# Side chains at a minibinder's interface with Nudix hydrolase 9

Target, the Nudix hydrolase domain of Arabidopsis thaliana Nudix hydrolase 9: SSPLGNGAVIETSDKKIIVLRRSNNVGEFPGHYVFPGGHPEPTAVGIDYHQLENNVQTGEVLNKKVTQEMFDSIICEVVEETGIPASSLSSPLFIGISRRELNVRPAMFFYLKCSHHSDDIQRLYSSAEDGFESTQLHTVSLDELKMMTSRMPGCHHGGFALYELMLQ

Starting minibinder, 88 residues: EAEEALEDLDVELSKVEEVDDDDDDDDDDGRFIVFRVRLSEGEDTSIVDVLKKVVRLMRKQAAEQGDDKVVDDFYRFFYDVLEYFRKR

This is the structural model for those sequences.
């Protein structure tokens, strides 16, 4: 998995936002709302970070590889977690980076449009995976989402902040 | 050259305070910082260039506040990301 987290703010054709609610029985962030996406992964690197400025002079090939992988990755995560086919998603728009102040593991946030109505999203999600998963999919209005921000983990609350900034 | 490209990126740092809540649960409920990216119409975004710009914004903030630890921690994270993709 990538050490850089990602999240997707997805608007349905009827202008609802997709969020996932974690079960009250999970160990991390029970009952919290998150955007679809991947979690940060630990990395094992013992390199002198004070010299990183010279190392950020990357070649264009690496830049394109990283960029391509990040855009491909968020689409894959959305498909896996929601059941929405990739063909129903717009190209992602990169809207920013969110991190917790006390934690350096940032997440990249993307905005996508989905061609399905919110009612169709619920059916796609239900038919894709019904196992013993502890996650529920919700489609909510912007006003409803604003009321949910106190139940979002920090990096996802930052994702919502990025979405609000995009709308301005 | 590369420095000029970074200066053309519309990336802004914004700090958002956590709402006070008795339901606080542990070390993941702290404040968060966002770096807003605004694309010019028709402009492609390089993730690496955005990350480089974020580093620059954090260095400016650290110089104003005298807090180098956040910048050092982000440099380490950014290097980890580059190493991850270099190996793939």
């Amino acid at each position: 998995s990538s050490p850089l987290g990602n999240g997707a703010v997805i608007e349905t054709s009827d202008k609802k936002i997709i969020v996932l609610r974690r079960s009250n029985n999970v160990g991390e962030f029970p009952g919290h709302y998150v955007f679809p996406g991947g979690h940060p992964e630990p990395t094992a690197v013992g390199i002198d970070y004070h010299q990183l400025e010279n190392n950020v002079q990357t070649g264009e090939v690496l830049n394109k590889k990283v960029t391509q992988e990040m855009f491909d990755s968020i689409i894959c995560e959305v498909v896996e977690e929601t059941g929405i086919p990739a063909s129903s998603l717009s190209s992602p728009l990169f809207i920013g980076i969110s991190r917790r102040e006390l934690n350096v593991r940032p997440a990249m946030f993307f905005y996508l449009k989905c061609s399905h109505h919110s009612d169709d999203i619920q059916r796609l999600y239900s038919s894709a995976e019904d196992g013993f998963e502890s996650t529920q999919l919700h489609t909510v209005s912007l006003d409803e989402l604003k009321m949910m921000t106190s139940r979002m983990p920090g990096c996802h609350h930052g994702g919502f902040a990025l979405y609000e900034l995009m709308l301005q | 050259e590369a420095e000029e490209a970074l200066e053309d990126l519309d990336v802004e740092l914004s700090k958002v305070e956590e709402v006070d809540d008795d339901d606080d649960d542990d070390d993941d409920d702290g404040r968060f910082i966002v770096f807003r990216v605004r694309l010019s119409e028709g402009e492609d975004t390089s993730i690496v260039d955005v990350l480089k710009k974020v580093v620059r914004l954090m260095r400016k903030q650290a110089a104003e506040q005298g807090d180098d630890k956040v910048v050092d921690d982000f440099y380490r994270f950014f290097y980890d990301v580059l190493e991850y993709f270099r190996k793939r």

The binder's second strand pairs with a target strand at I97 and R99, and an acidic binder loop lies near target R100. Binder helix 2 rests on a hydrophobic patch around target M70, F71 and F94, while helix 3 meets target P3, L4, E53 and P106.

All structures and binding effects here are model predictions, so experiments might show something different. Each variant carries binder mutations and is compared with its parent, the best design so far.

## Helix 3 and the paired strand

What does a hydroxyl do in helix 3, with F78Y?

F78Y is expected to leave affinity about the same and is not kept. The phenylalanine lies against target V56, whereas the more polar tyrosine finds no lasting partner, and the binder shifts position.

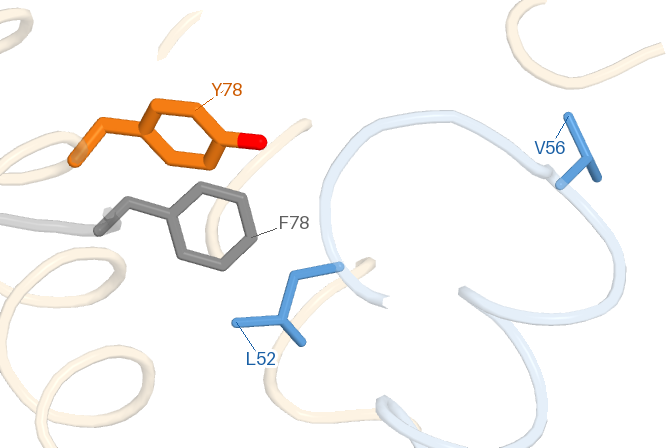
F78Y near target L52 and V56, with the old side chain gray, the new one orange and target residues blue. Here and below, any dashes link polar atoms that lie close in one sampled model; the discussion ignores those that don't recur across predictions.

What does the same change do in the strand, with F35Y?

This variant is predicted to bind more tightly and becomes the parent. Tyrosine keeps the backbone pairing and packing with target I97, and adds packing and a hydrogen bond with target R99. A ring with a polar tip plausibly suits these neighbors, though the binder also shifts and its L39 pairs with target F94.

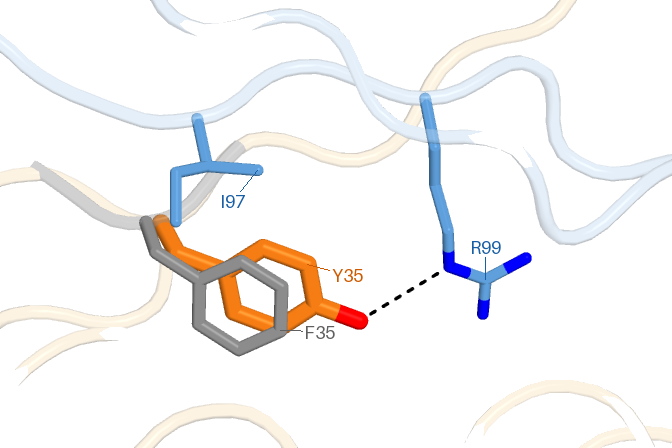
F35Y with target I97 and R99.

How do D73R, Y75K and F77A fare together in helix 3?

They are expected to enhance affinity, and all three carry forward. R73 stays against target V104 and adds a hydrogen bond to the target L102 backbone. K75 forms a salt bridge with target E53, where the parent's tyrosine has no stable contact. A77 touches target P3, L4 and P106, as the larger ring does. The new polar contacts may help, but no single mutation can take the credit.

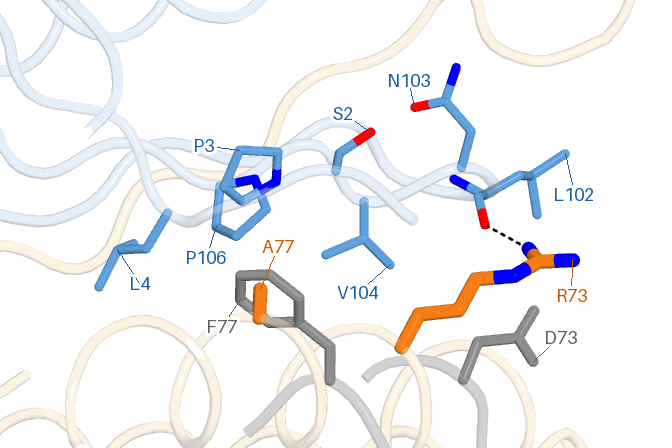
F77A and D73R with target P3, L4, L102, V104 and P106.

## The acidic loop and the strand's entrance

Does removing a loop charge with D28N matter?

D28N is computed to be neutral, so the parent stays. Neither aspartate nor asparagine holds on to the target here, which may explain the indifference to charge.

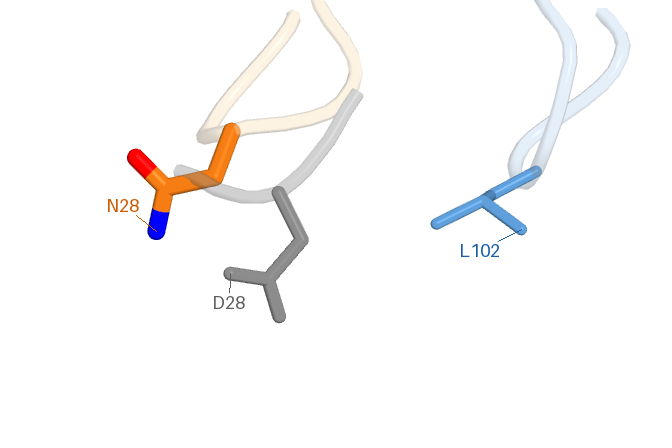
D28N near target L102.

What comes of a more flexible strand side chain, I33M?

Predicted affinity hardly moves, and I33 is retained. Methionine reproduces isoleucine's backbone hydrogen bond with target R99 and its packing against target R99 and E101.

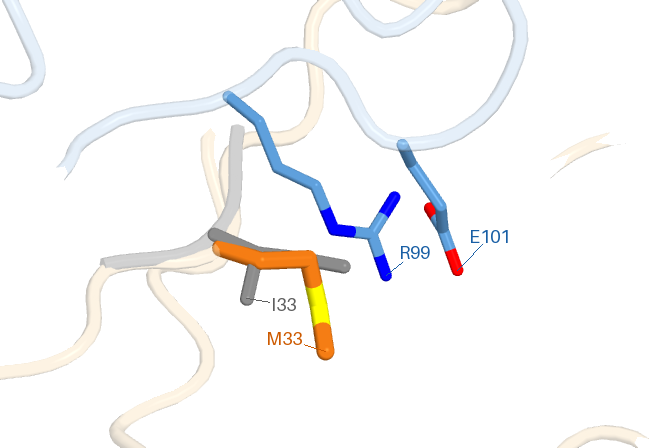
I33M with target R99 and E101.

And a ring at that position, I33Y?

I33Y is also computed to be neutral and is set aside. The same pairing and packing persist, suggesting that extra bulk finds little more to grip.

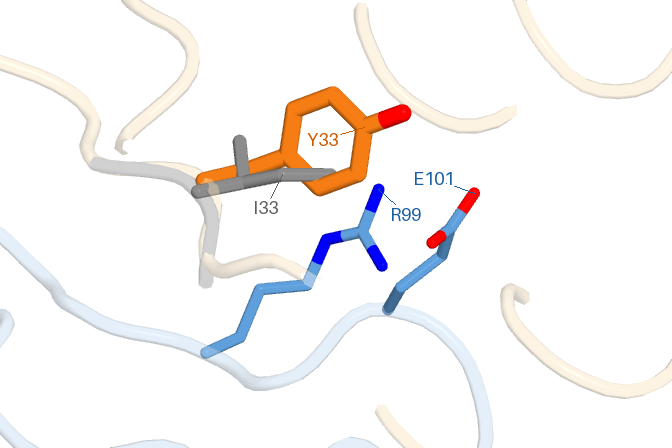
I33Y beside target R99 and E101.

## Helix 3 and the loops flanking the strand

What does K87R do at the tip of helix 3?

It is expected to have little effect on affinity and is not adopted. Lysine has no regular target partner, and arginine, with the same charge, only grazes target I47.

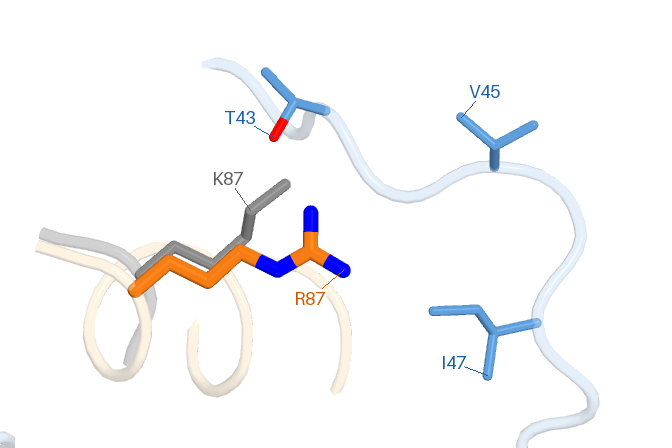
K87R near target T43, V45 and I47.

How does the loop respond to G30S?

The variant is predicted to bind much like the parent, which stays. Serine restricts the backbone more than glycine does, but either residue merely brushes target R100.

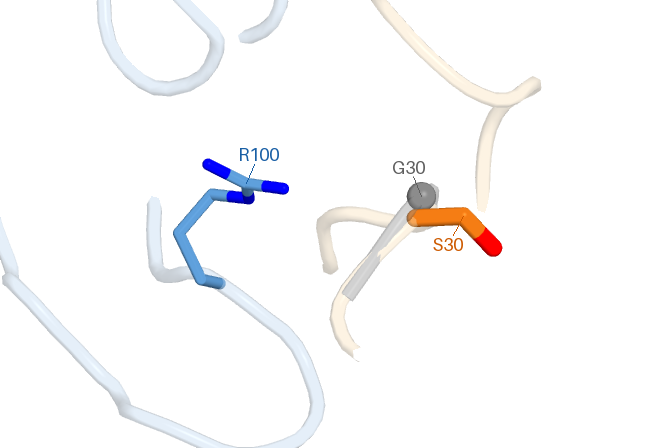
G30S near target R100.

What happens when Y79A removes a ring from helix 3?

Y79A is computed to be neutral and is not kept. Tyrosine rests against target Y49 and L52, and alanine loses both. The contacts do not explain why this costs so little.

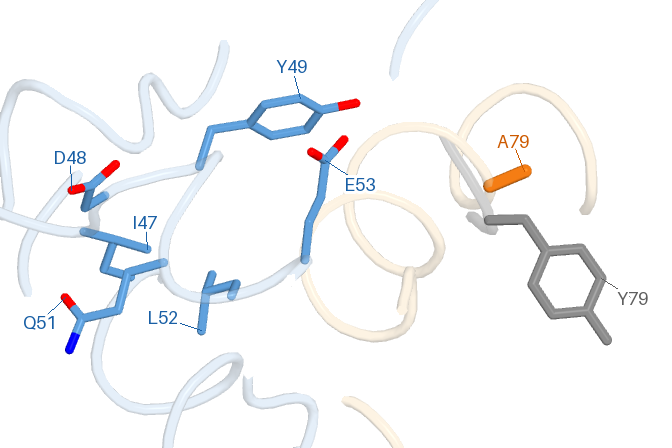
Y79A with target Y49, L52 and E53.

What follows from stiffening the loop with R31P?

Expected affinity is similar, so R31 remains. Proline gives up the salt bridge to target E101 and a backbone hydrogen bond to target R100, but keeps packing and backbone pairing with E101. Binder K15 gains a salt bridge to that glutamate, which may compensate.

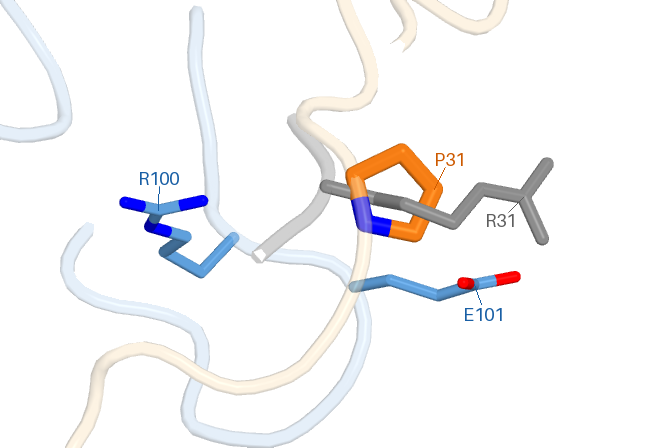
R31P with target R100 and E101.

What is the joint effect of D28S, L39R and K87R?

The set is computed to be neutral and is left behind. Leucine's packing and backbone pairing with target F94 give way to a glancing contact between R39 and target L93. The other positions start without firm partners and gain little: S28 skims target R100, and R87 stays free. New contacts, including a salt bridge from binder D21 to target R100, may offset the loss.

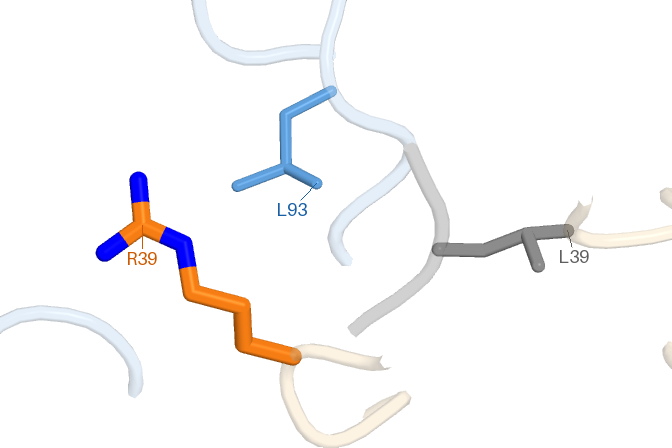
L39R near target L93, with the old binder overlaid on the new pose.

## The helical faces and nearby loops

How does the binder take I33V, S46L and F74E?

This variant is predicted to bind far more weakly and is discarded. V33 keeps its backbone pairing but loses packing with target R99 and E101. S46 sits against target N63, while L46 scarcely reaches target N63 and T67. E74 retains target V104 but trades the ring's contact with target P106 for a salt bridge to target R99, and the binder shifts. Placing a charge on a nonpolar surface may be costly, though the mutations are not tested separately.

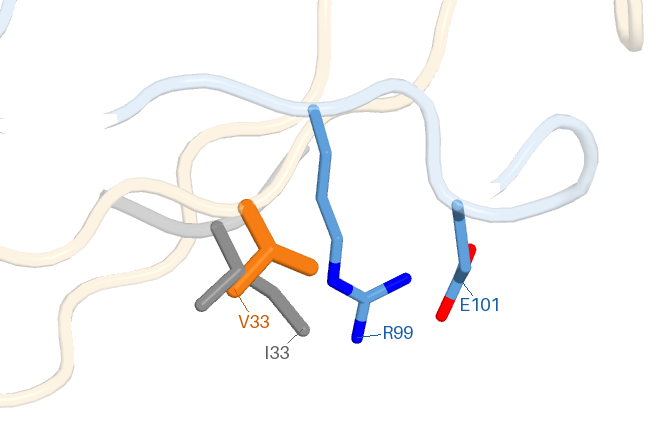
I33V with target R99 and E101.

Does lengthening a loop acid with D25E change anything?

Predicted affinity is essentially unchanged, and the parent stands. Aspartate lies against target F29, whereas glutamate only skirts target E28, so that packing appears dispensable.

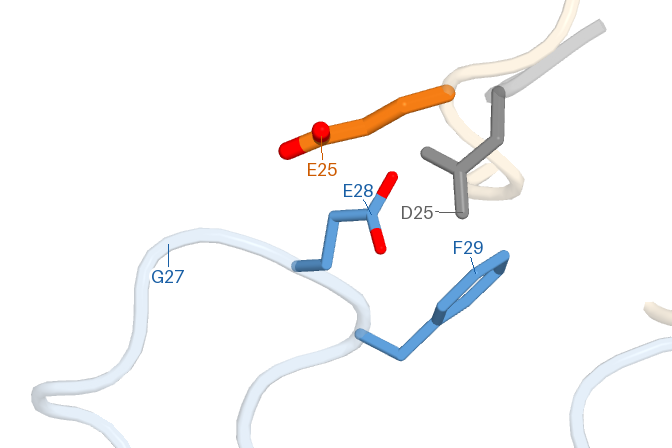
D25E near target G27, E28 and F29.

What about D29S, further along that loop?

D29S is computed to be neutral and is not carried forward. Aspartate packs along target R100 to L102 and hydrogen-bonds to the backbone of target E101, L102 and N103. Serine keeps only the L102 packing. Relief of charge repulsion from target E101 may balance the lost bonds.

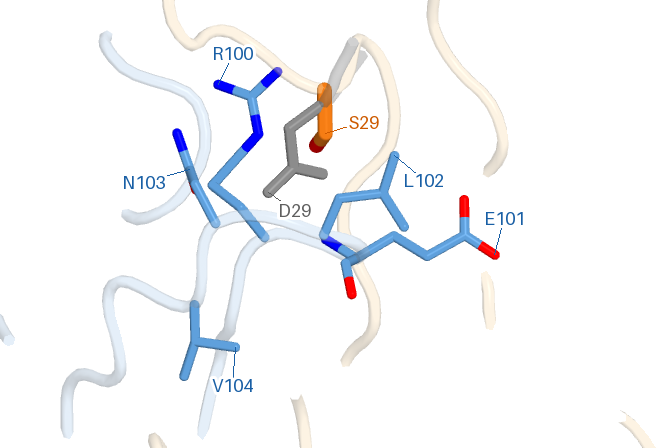
D29S beside target R100 through V104.

What do E41D, V50S and A77E do in combination?

They are expected to reduce affinity greatly, and none is kept. The shorter D41 loses glutamate's hydrogen bond to target Q68 and its packing with target Q68 and F71. S50 still meets target F94, but offers the ring a polar group in place of valine's hydrocarbon. Where alanine nestles against target P3, L4 and P106, E77 makes only faint contact. The binder shifts. Polarity at hydrophobic sites is a plausible cause, but each mutation's share is unknown.

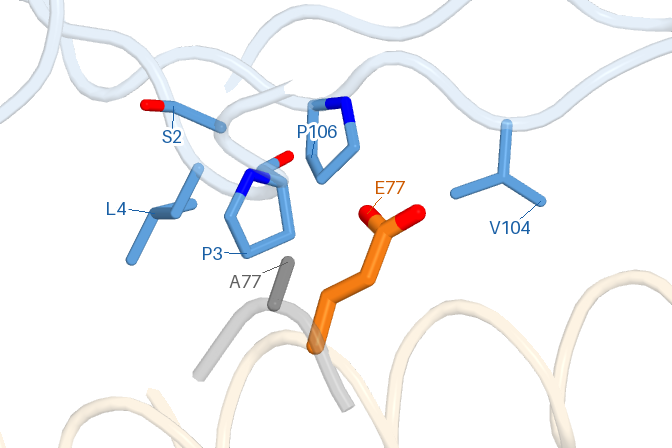
A77E with target P3, L4, V104 and P106.

What does a longer acid do in helix 3, with D80E?

D80E is computed to be favorable, and this variant becomes the parent. Aspartate touches only target P42. Glutamate also lies against target I47 and Y49 and hydrogen-bonds to Y49, probably because its extra methylene supplies the reach.

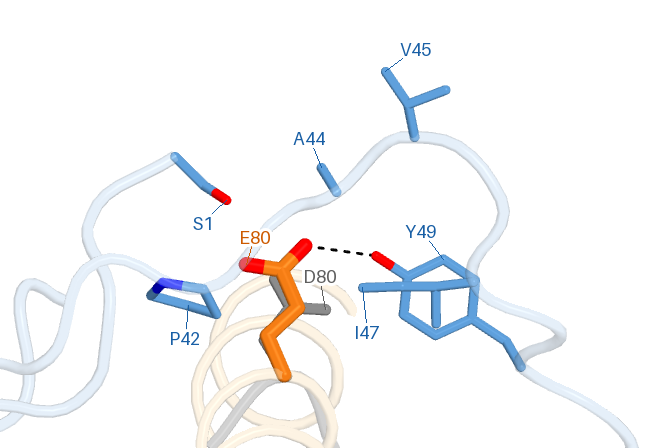
D80E with target P42, I47 and Y49.

## The whole interface

The best design carries F35Y, D73R, Y75K, F77A and D80E, and is predicted to bind far more tightly than the start.

Its sequence: EAEEALEDLDVELSKVEEVDDDDDDDDDDGRFIVYRVRLSEGEDTSIVDVLKKVVRLMRKQAAEQGDDKVVDRFKRAFYEVLEYFRKR

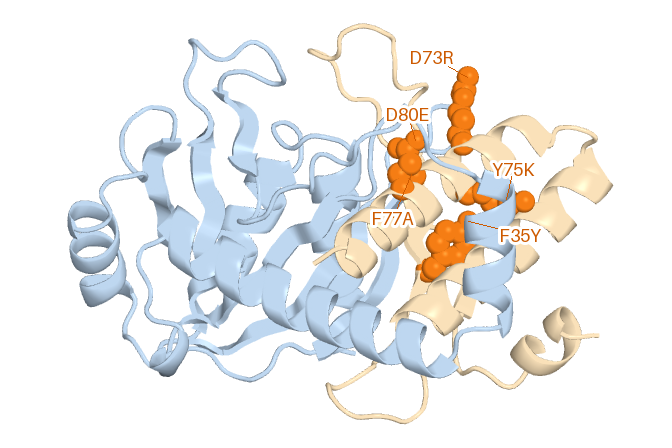
The final complex, with the target pale blue, the binder pale orange and side chains that differ from the start as orange spheres.

What does this target want from a binder?

The predictions favor a paired strand supported by hydrophobic helical faces. Binder I33, Y35 and V37 make backbone bonds with target R99, I97 and I95. Binder I47, V50 and F85 cover the patch around target M70 and F94, although I47 and F85 are never mutated.

The clearest predicted gains come from side chains that keep an existing contact and add a hydrogen bond: tyrosine at binder position 35 and glutamate at 80. Binder R73, K75 and A77 are favored as a group, offering a hydrogen-bond donor to the target L102 backbone, a positive charge to target E53 and a small nonpolar group to target P3 and P106.

The predictions argue against polar or acidic replacements at binder positions 50, 74 and 77, with the caution that each is tried only alongside other mutations. Larger side chains at binder position 33, and the single mutations tried in and beside the acidic loop, rearrange contacts with little expected effect on affinity.